# Side-chain replacements in a minibinder against a pectinesterase inhibitor domain

A methionine at the very start of the target chain is the most distinctive residue of this site, offering a binder both a flexible nonpolar side chain and an exposed backbone for hydrogen bonding. Beside it lies a largely hydrophobic helical surface with a polar rim. The target is a pectinesterase inhibitor domain-containing protein from flowering plants (Mesangiospermae), and the design is a helical minibinder of 94 residues.

Target sequence: MVKVGISNATATNSYLSSQILSATNDTLMKKVMKECADKYASANDALKNSFQDLSAELYDYAYMHVMAAADYPNACHNAFKRYPGLVYPQELADRESGLKHICDVVLGIIDAIGF

Starting binder sequence: LHRDDDKVKGKSEAEQRKIFIIIVEMILQLLRKVKGNLDNNPHLLRDPDNKDDYDYLKIFIKEGEVILNGFKTGPVTQALVNRLHSLILAIFFA

Predicted starting complex, target first:
């Protein structure tokens, strides 16, 4: 699951980068998509850290890093909400949901085992 | 490996069974949510990593169902607990 989360964040960053290149006349959309690309890069880094934490059985650190990874997509979505004229793309919503579900599995299991 | 053994230390077998059933049912609920998202968004399976995880999710759900049935219908054994711990590790690192 953690490897899937890393791949989801990488692929979502790539999706956003491709959309920035094709958005020729919407400076505000490009700005928000660049912010989102940075957030998904940060989510990728947090999940890489959580993989190392889980491997070392440092479940408190893993929990913190996975929580952070799940929150970066929220920051991206909120960046779109700041500008009522921007439409949050369905593809990005689907990718956000996918990453959050992955993070929820890891968080739920850590909680269930009582760390 | 995991600290779920600490949750059941000193408890009766009936209490241990309830705790392990809750853990496995929660794991299954979480796995089914992720699989359901991929079922509803099949274009995401064009990414090979998502496709591999979808295939693992089917295996993990089936394994979780076997483990759940074991706790519901038989004794709480160390073998069944070890099988649950192995499933958790596989979920983290697959």
């Amino acid at each position: 699951m953690v490897k899937v989360g890393i791949s989801n964040a990488t692929a979502t960053n790539s999706y956003l980068s491709s959309q920035i290149l094709s958005a020729t006349n919407d400076t505000l959309m490009k700005k928000v998509m660049k912010e989102c690309a940075d957030k998904y890069a940060s989510a990728n880094d947090a999940l890489k850290n959580s993989f190392q934490d889980l491997s070392a059985e440092l479940y408190d650190y893993a929990y913190m890093h996975v929580m952070a990874a799940a929150d970066y997509p929220n920051a991206c979505h909120n960046a779109f909400k700041r500008y009522p004229g921007l439409v949050y793309p369905q593809e990005l919503a689907d990718r956000e949901s996918g990453l959050k579900h992955i993070c929820d599995v890891v968080l739920g299991i850590i909680d269930a085992i009582g760390f | 490996l995991h600290r779920d053994d600490d949750k059941v230390k000193g408890k009766s077998e009936a209490e241990q069974r309830k705790i392990f059933i809750i853990i496995v049912e929660m794991i299954l609920q979480l796995l089914r949510k992720v699989k359901g998202n991929l079922d509803n968004n099949p274009h995401l399976l064009r990414d090979p990593d998502n496709k591999d995880d979808y295939d693992y999710l089917k295996i993990f759900i089936k394994e979780g169902e076997v483990i759940l049935n074991g706790f519901k219908t038989g004794p709480v054994t160390q073998a069944l607990v070890n099988r649950l711990h192995s499933l958790i590790l596989a979920i983290f690192f697959a």

No binding was measured; all structures and effects described here come from computational prediction. Each mutant carries a single replacement in the binder and is compared with the parent sequence, meaning the best design up to that point.

## The target's N terminus and the neighbouring helices

The first mutant has methionine in place of Val34, a residue of binder helix 2 that rests against target Met1, His101 and Ile102. Set against the parent sequence, it is predicted to be an equivalent binder. The methionine keeps target Met1 and Ile102 and trades His101 for Val105, apparently an even exchange. Valine stays.

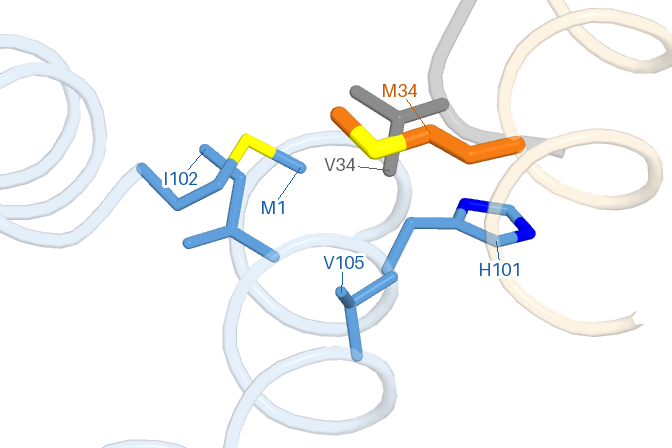
Methionine (orange) in place of binder Val34 (gray), with target Met1, His101, Ile102 and Val105 in blue. Throughout, dashed lines are the polar contacts of just the one model drawn; the text goes by what most predictions agree on, which may be fewer bonds.

Valine in place of Ile91 shortens a helix 5 residue that touches target Met1 and Ile109 and shares a backbone hydrogen bond with Met1. Predicted binding deteriorates sharply. The mutant has no reliable placement on the target and is dropped. Valine is just one carbon smaller, which suggests that the reach of isoleucine is needed to fill this space.

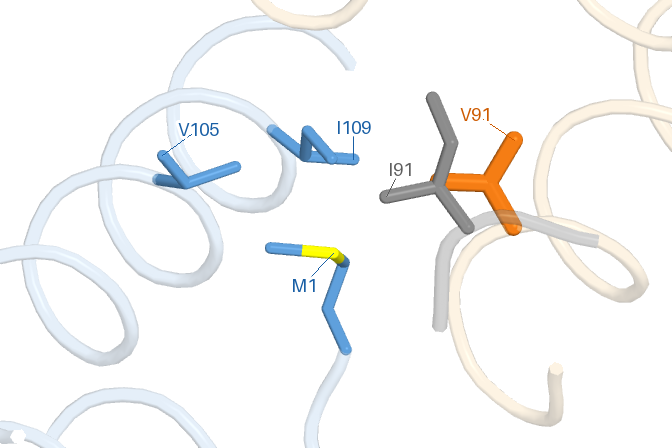
Valine in place of binder Ile91, with target Met1, Val105 and Ile109.

The adjacent binder residue, Phe92, lies among target Leu54, Val106 and Ile109, its backbone bonded to that of Val2. Isoleucine in place of Phe92 greatly weakens the modelled interaction. No dependable complex emerges, and phenylalanine is kept. Isoleucine branches right beside the backbone, a shape that may fit poorly into this hydrophobic pocket.

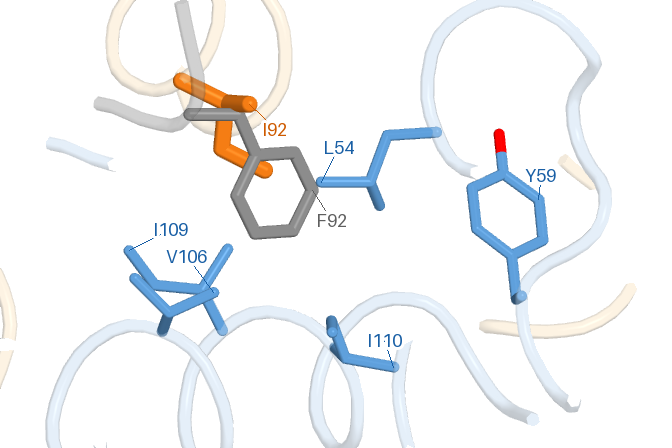
Isoleucine in place of binder Phe92, with target Leu54, Tyr59, Val106, Ile109 and Ile110.

In binder helix 4, Asp49 lies against target Ser7 and hydrogen-bonds to it. With threonine in place of Asp49, the target is predicted to be engaged about as well as by the parent sequence. Threonine still touches the serine but loses the bond, which therefore seems to offer little net benefit. Elsewhere, binder Lys33 meets target His101, and binder Ile88 leaves target Ile109. The replacement is not adopted.

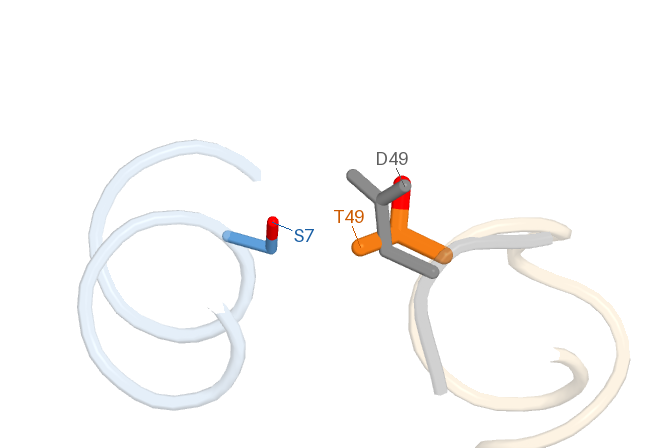
Threonine in place of binder Asp49, with target Ser7.

Valine in place of Phe93 removes a helix 5 ring that covers target Phe51, Leu54 and Ser55. This mutant is expected to bind far less avidly than the parent sequence, and it is set aside. Its position on the target is uncertain. Valine may simply be too short to reach the patch around target Phe51.

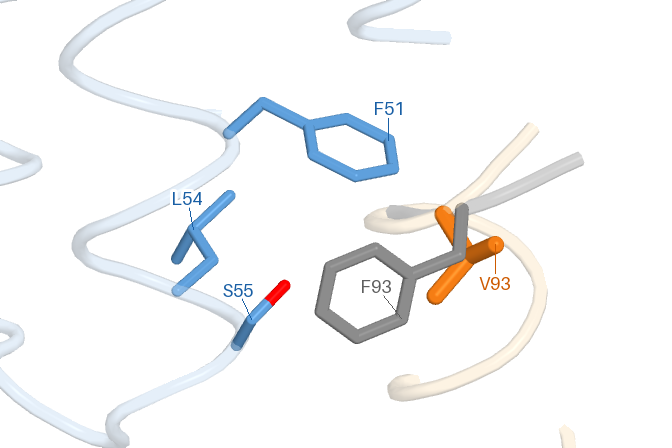
Valine in place of binder Phe93, overlaid on the parent's pose, with target Phe51, Leu54 and Ser55.

## The polar rim, the hydrophobic pocket and the target's C-terminal end

Glutamate in place of Asn37 alters a helix 2 residue that touches target His101 without bonding to it. Compared with the parent sequence, the mutant is a stronger predicted binder. Glutamate keeps the contact and adds a hydrogen bond to the histidine, while binder Phe92 picks up target Ile110. The longer side chain plausibly brings a good acceptor within reach of the imidazole ring. Glu37 is carried forward.

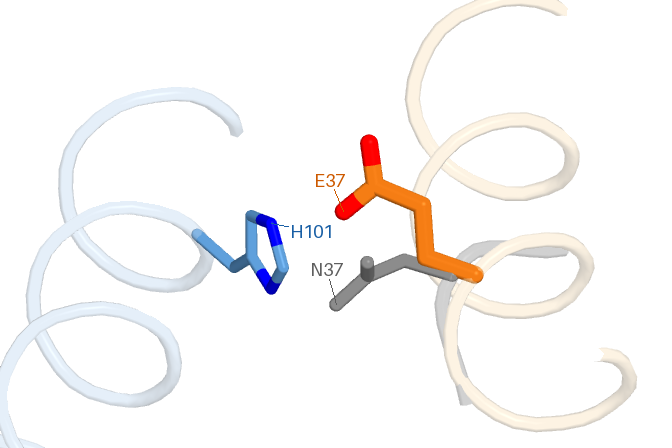
Glutamate in place of binder Asn37, with target His101 and the earlier binder overlaid on the new pose.

Binder Phe92 now contacts target Leu54, Val106, Ile109 and Ile110. With tryptophan in place of Phe92, computed binding deteriorates severely. No trustworthy bound arrangement is found, and the mutant is discarded. Although tryptophan is also aromatic, its double ring is probably too bulky for the space between these target helices.

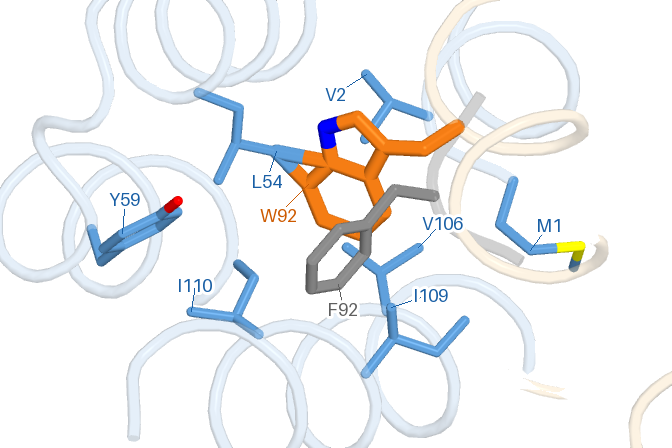
Tryptophan in place of binder Phe92, with target residues including Leu54, Tyr59, Val106 and Ile109.

Lys7, in binder helix 1, donates a hydrogen bond to the backbone of target Ala112 and lies along Ile113 and Gly114. Tryptophan in place of Lys7 weakens the predicted interaction. The ring touches only target Ile113, and the bond is gone. Backbone carbonyls are exposed where a helix ends, and they likely suit a flexible, positively charged side chain better than a rigid ring. Lysine stays.

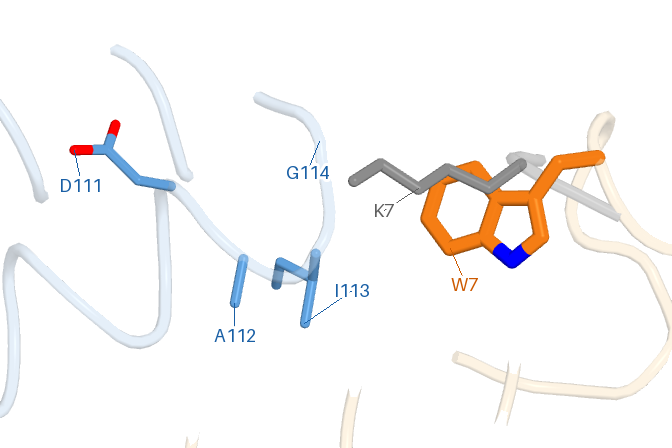
Tryptophan in place of binder Lys7, with target Asp111, Ala112, Ile113 and Gly114.

Leu44, in binder helix 3, sits against target Asp94. With lysine in place of Leu44, the modelled binder engages the target less well than the parent sequence does. Lysine only grazes target Asp94 and Ser97 and forms no salt bridge, although binder Phe92 gains a backbone bond to target Met1. The charge apparently fails to repay the loss of leucine's close packing, and leucine is retained.

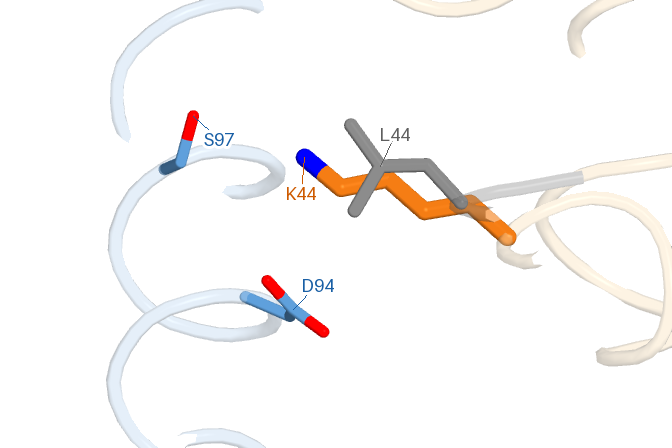
Lysine in place of binder Leu44, with target Asp94 and Ser97.

Methionine in place of Phe92 puts a flexible chain where the ring meets target Leu54, Val106, Ile109 and Ile110. The mutant is expected to bind less avidly than the parent sequence and is not kept. Of these target residues, methionine holds only Leu54 and Ile109. Its backbone bonds to target Met1 and Val2, and binder Ala94 gains backbone bonds to target Lys3 and Val4. A slender, mobile side chain may fill the pocket too loosely for those bonds to compensate.

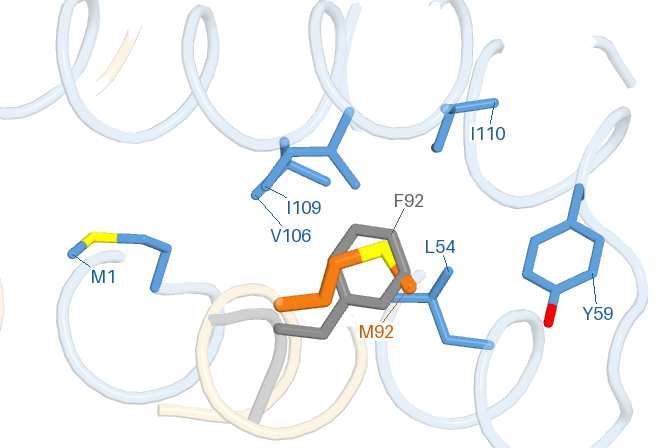
Methionine in place of binder Phe92, with target residues including Met1, Leu54, Val106 and Ile109.

Tyrosine in place of Lys7 removes the side chain that bonds to the backbone of target Ala112 and touches Ile113 and Gly114. Set against the parent sequence, this mutant is a weaker predicted binder. Tyrosine merely brushes target Ile113, and its hydroxyl does not take over the hydrogen bond. As with tryptophan, a ring seems ill suited to this helix end, and lysine remains.

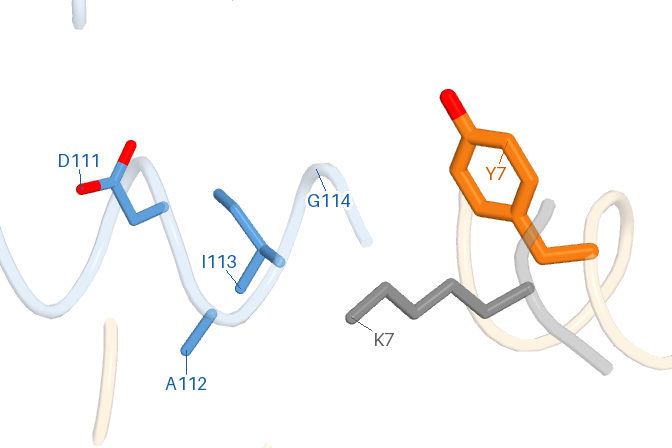
Tyrosine in place of binder Lys7, with target Asp111, Ala112, Ile113 and Gly114.

## The target surface facing binder helices 2 to 4

In the current parent sequence, binder Asp49 touches target Ser7 and hydrogen-bonds both to it and to the backbone of Asn8. With valine in place of Asp49, predicted binding improves greatly. Valine nestles against target Val4, Ser7 and Asn8. Binder Ile27 and Leu30 gain contact with target Ile109, and Leu30 also with Val105, while binder Lys7 loses its bond to target Ala112 and binder Asp53 leaves target Val4.

Similarly shaped threonine makes no clear difference in the starting design, so the benefit may come from a fully nonpolar side chain that is cheap to bury, though the two parents differ. Val49 is carried forward with Glu37.

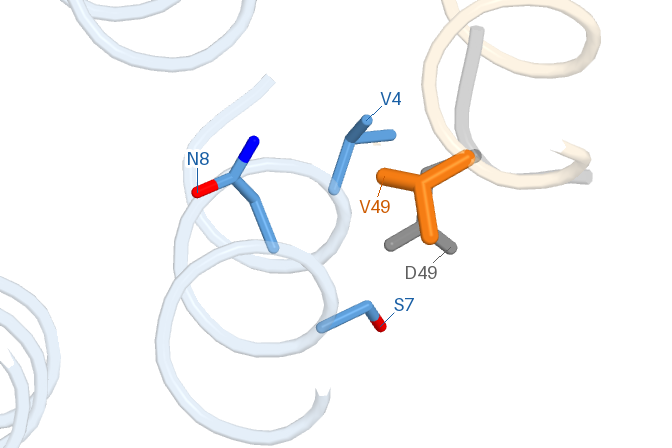
Valine in place of binder Asp49, with target Val4, Ser7 and Asn8.

Ile27, in binder helix 2, makes a hydrophobic contact with target Ile109. Lysine in place of Ile27 drastically weakens the computed interaction. The mutant cannot be positioned with confidence and is rejected. The likely cause is the cost of burying a charge against a nonpolar surface.

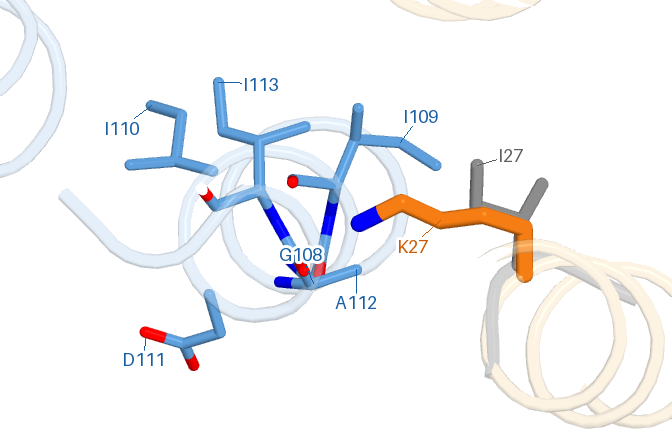
Lysine in place of binder Ile27, overlaid on the parent's pose, with target residues Gly108 to Ile113.

Histidine in place of Leu44 puts a polar ring where leucine rests on target Asp94. The target is predicted to be engaged less well than by the parent sequence. Yet histidine keeps the contact and adds a hydrogen bond to the aspartate, and binder Lys7 regains its bond to target Ala112. The contacts do not explain the loss, although the lysine result also points to a preference for leucine, which is kept.

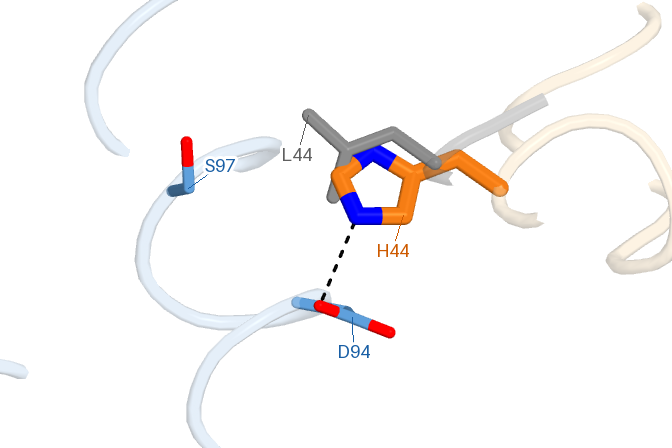
Histidine in place of binder Leu44, with target Asp94 and Ser97.

Methionine in place of Asp53 changes a helix 4 residue that now touches target Met1. The mutant is expected to bind more avidly than the parent sequence. The new side chain keeps target Met1 and extends to His101 and Ile102, so it probably helps by filling a largely nonpolar space and removing a charge from it. Farther away, the backbone of binder His2 bonds to target Glu57, and binder Lys7 bonds to the backbone of target Ile113 and touches Phe115. Met53 joins the parent sequence.

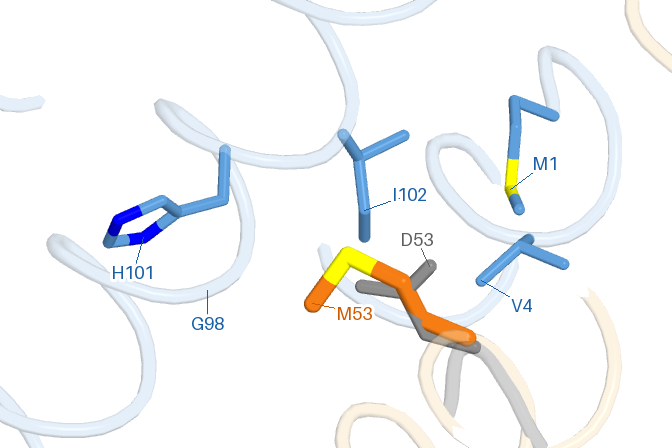
Methionine in place of binder Asp53, with target Met1, Val4, Gly98, His101 and Ile102.

## The edge around target Phe115

Methionine in place of Ile19 affects a helix 2 residue in only glancing contact with target Phe115. Relative to the parent sequence, the mutant is modelled as an equivalent binder. Methionine finds no lasting partner on the target. Binder Asp4 loses target Ile113, and binder Lys7 and Ile22 lose target Phe115, which suggests that these peripheral contacts contribute little. Isoleucine stays.

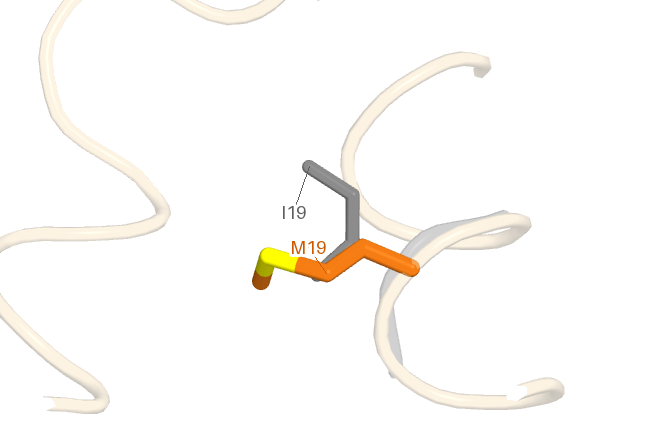
Methionine in place of binder Ile19, with no target residue near enough to be drawn.

Arg3, in binder helix 1, forms a salt bridge with target Asp60 and touches Gly114. With valine in place of Arg3, predicted binding holds steady. Valine lies against target Tyr59 and Phe115, while binder Leu1, Asp4 and Lys7 lose their links to target Tyr59, Ile113 and Phe115, respectively. Exposed salt bridges are often worth little, and the new nonpolar contact may offset the losses. The parent sequence is unchanged.

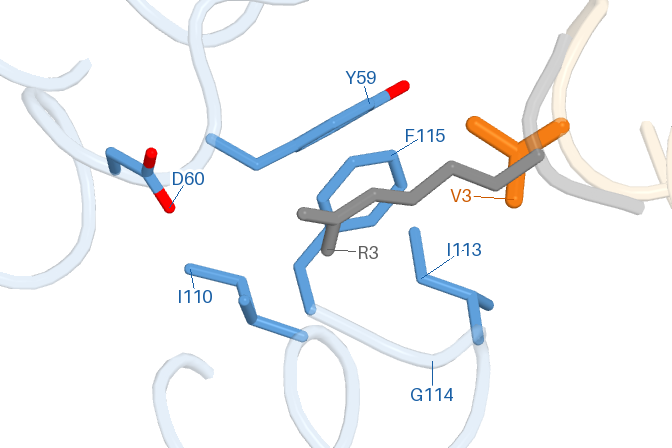
Valine in place of binder Arg3, with target residues including Tyr59, Asp60, Gly114 and Phe115.

## The hydrophobic surface around target Leu54

Binder Phe93 still covers target Phe51, Leu54 and Ser55. Isoleucine in place of Phe93 leaves the modelled interaction essentially unchanged. Isoleucine gives up target Leu54 and Ser55 but keeps Phe51, and it adds packing and a backbone bond with target Lys3. Its extra carbon may supply reach that valine lacks, although the different parent could also account for the tolerance. Phenylalanine is retained.

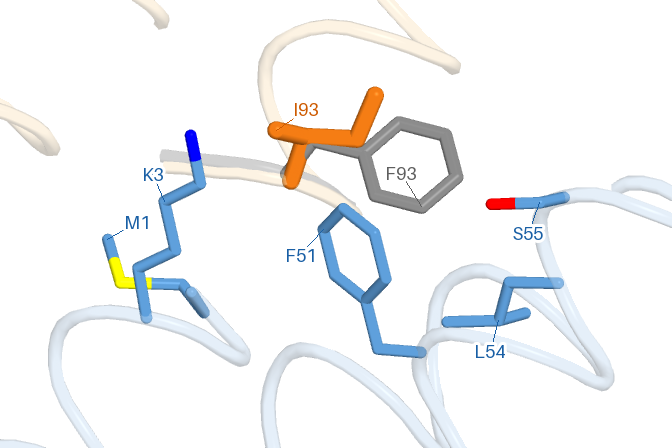
Isoleucine in place of binder Phe93, with target Met1, Lys3, Phe51, Leu54 and Ser55.

Leucine in place of Phe92 removes a ring that now touches target Leu54, Tyr59, Val106, Ile109, Ile110 and Ile113. This mutant is expected to bind about as well as the parent sequence, which is kept. Leucine preserves the backbone bonds to target Met1 and Val2 but packs only against Leu54 and Ile109. Binder His2 loses its bond to target Glu57, and binder Ile23 leaves target Phe115.

Methionine at this position has the same partners and fares worse than its own parent, so contacts alone do not explain the difference. Leucine, which branches at the same carbon as phenylalanine, may better mimic the base of the ring.

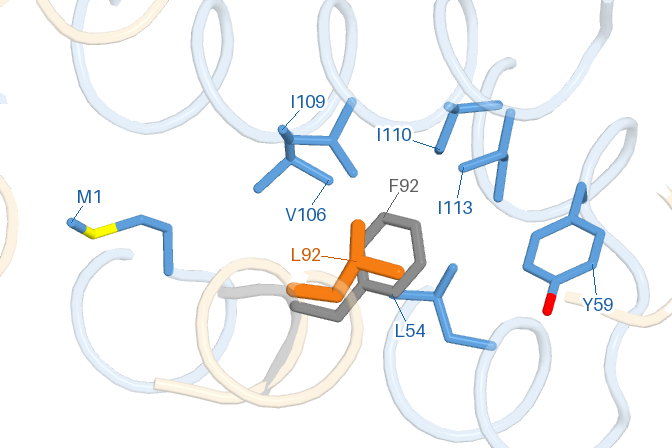
Leucine in place of binder Phe92, with target residues including Leu54, Tyr59, Val106 and Ile109.

## The interface as a whole

The best design overall has glutamate in place of Asn37, valine in place of Asp49 and methionine in place of Asp53. It is predicted to bind far better than the starting design, and its interface is modelled with confidence.

Final binder sequence: LHRDDDKVKGKSEAEQRKIFIIIVEMILQLLRKVKGELDNNPHLLRDPVNKDMYDYLKIFIKEGEVILNGFKTGPVTQALVNRLHSLILAIFFA

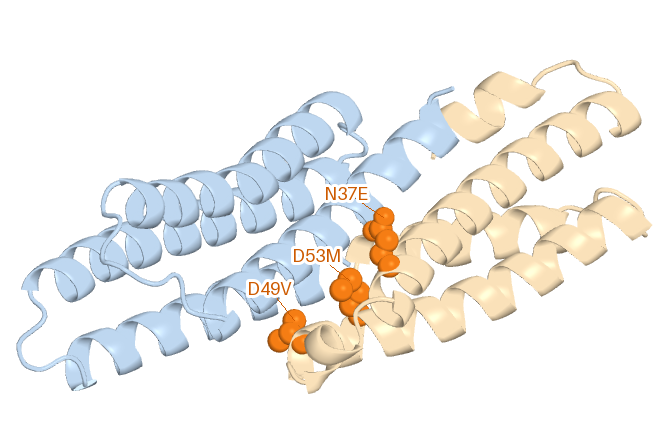
The final complex, with the target in pale blue, the binder in pale orange, and binder Glu37, Val49 and Met53 as orange spheres.

The predictions favor a closely fitted hydrophobic core over target Met1, Leu54 and Ile109, with the binder's C-terminal backbone bonded to the target's first residues. Binder positions 27, 91, 92 and 93 carry this core. Isoleucine suits both 27, where lysine should be avoided, and 91, where even trimming to valine is very costly. Position 92 takes phenylalanine or leucine, with methionine poorer and isoleucine and tryptophan far poorer. Position 93 accepts phenylalanine or isoleucine, whereas valine is strongly disfavored in the starting design.

Around the core, the predictions favor nonpolar side chains over aspartate on binder helix 4: valine at 49 against the target's first helix, and methionine at 53 between target Met1 and Ile102. They also favor glutamate at 37 as a partner for target His101, lysine over aromatic rings at 7, and leucine over lysine or histidine at 44. Binder positions 3, 19 and 34 tolerate the replacement tried at each. An added hydrogen bond or a nearby opposite charge does not by itself ensure better predicted binding, so side chains are best chosen to match the shape and polarity of the surface they face.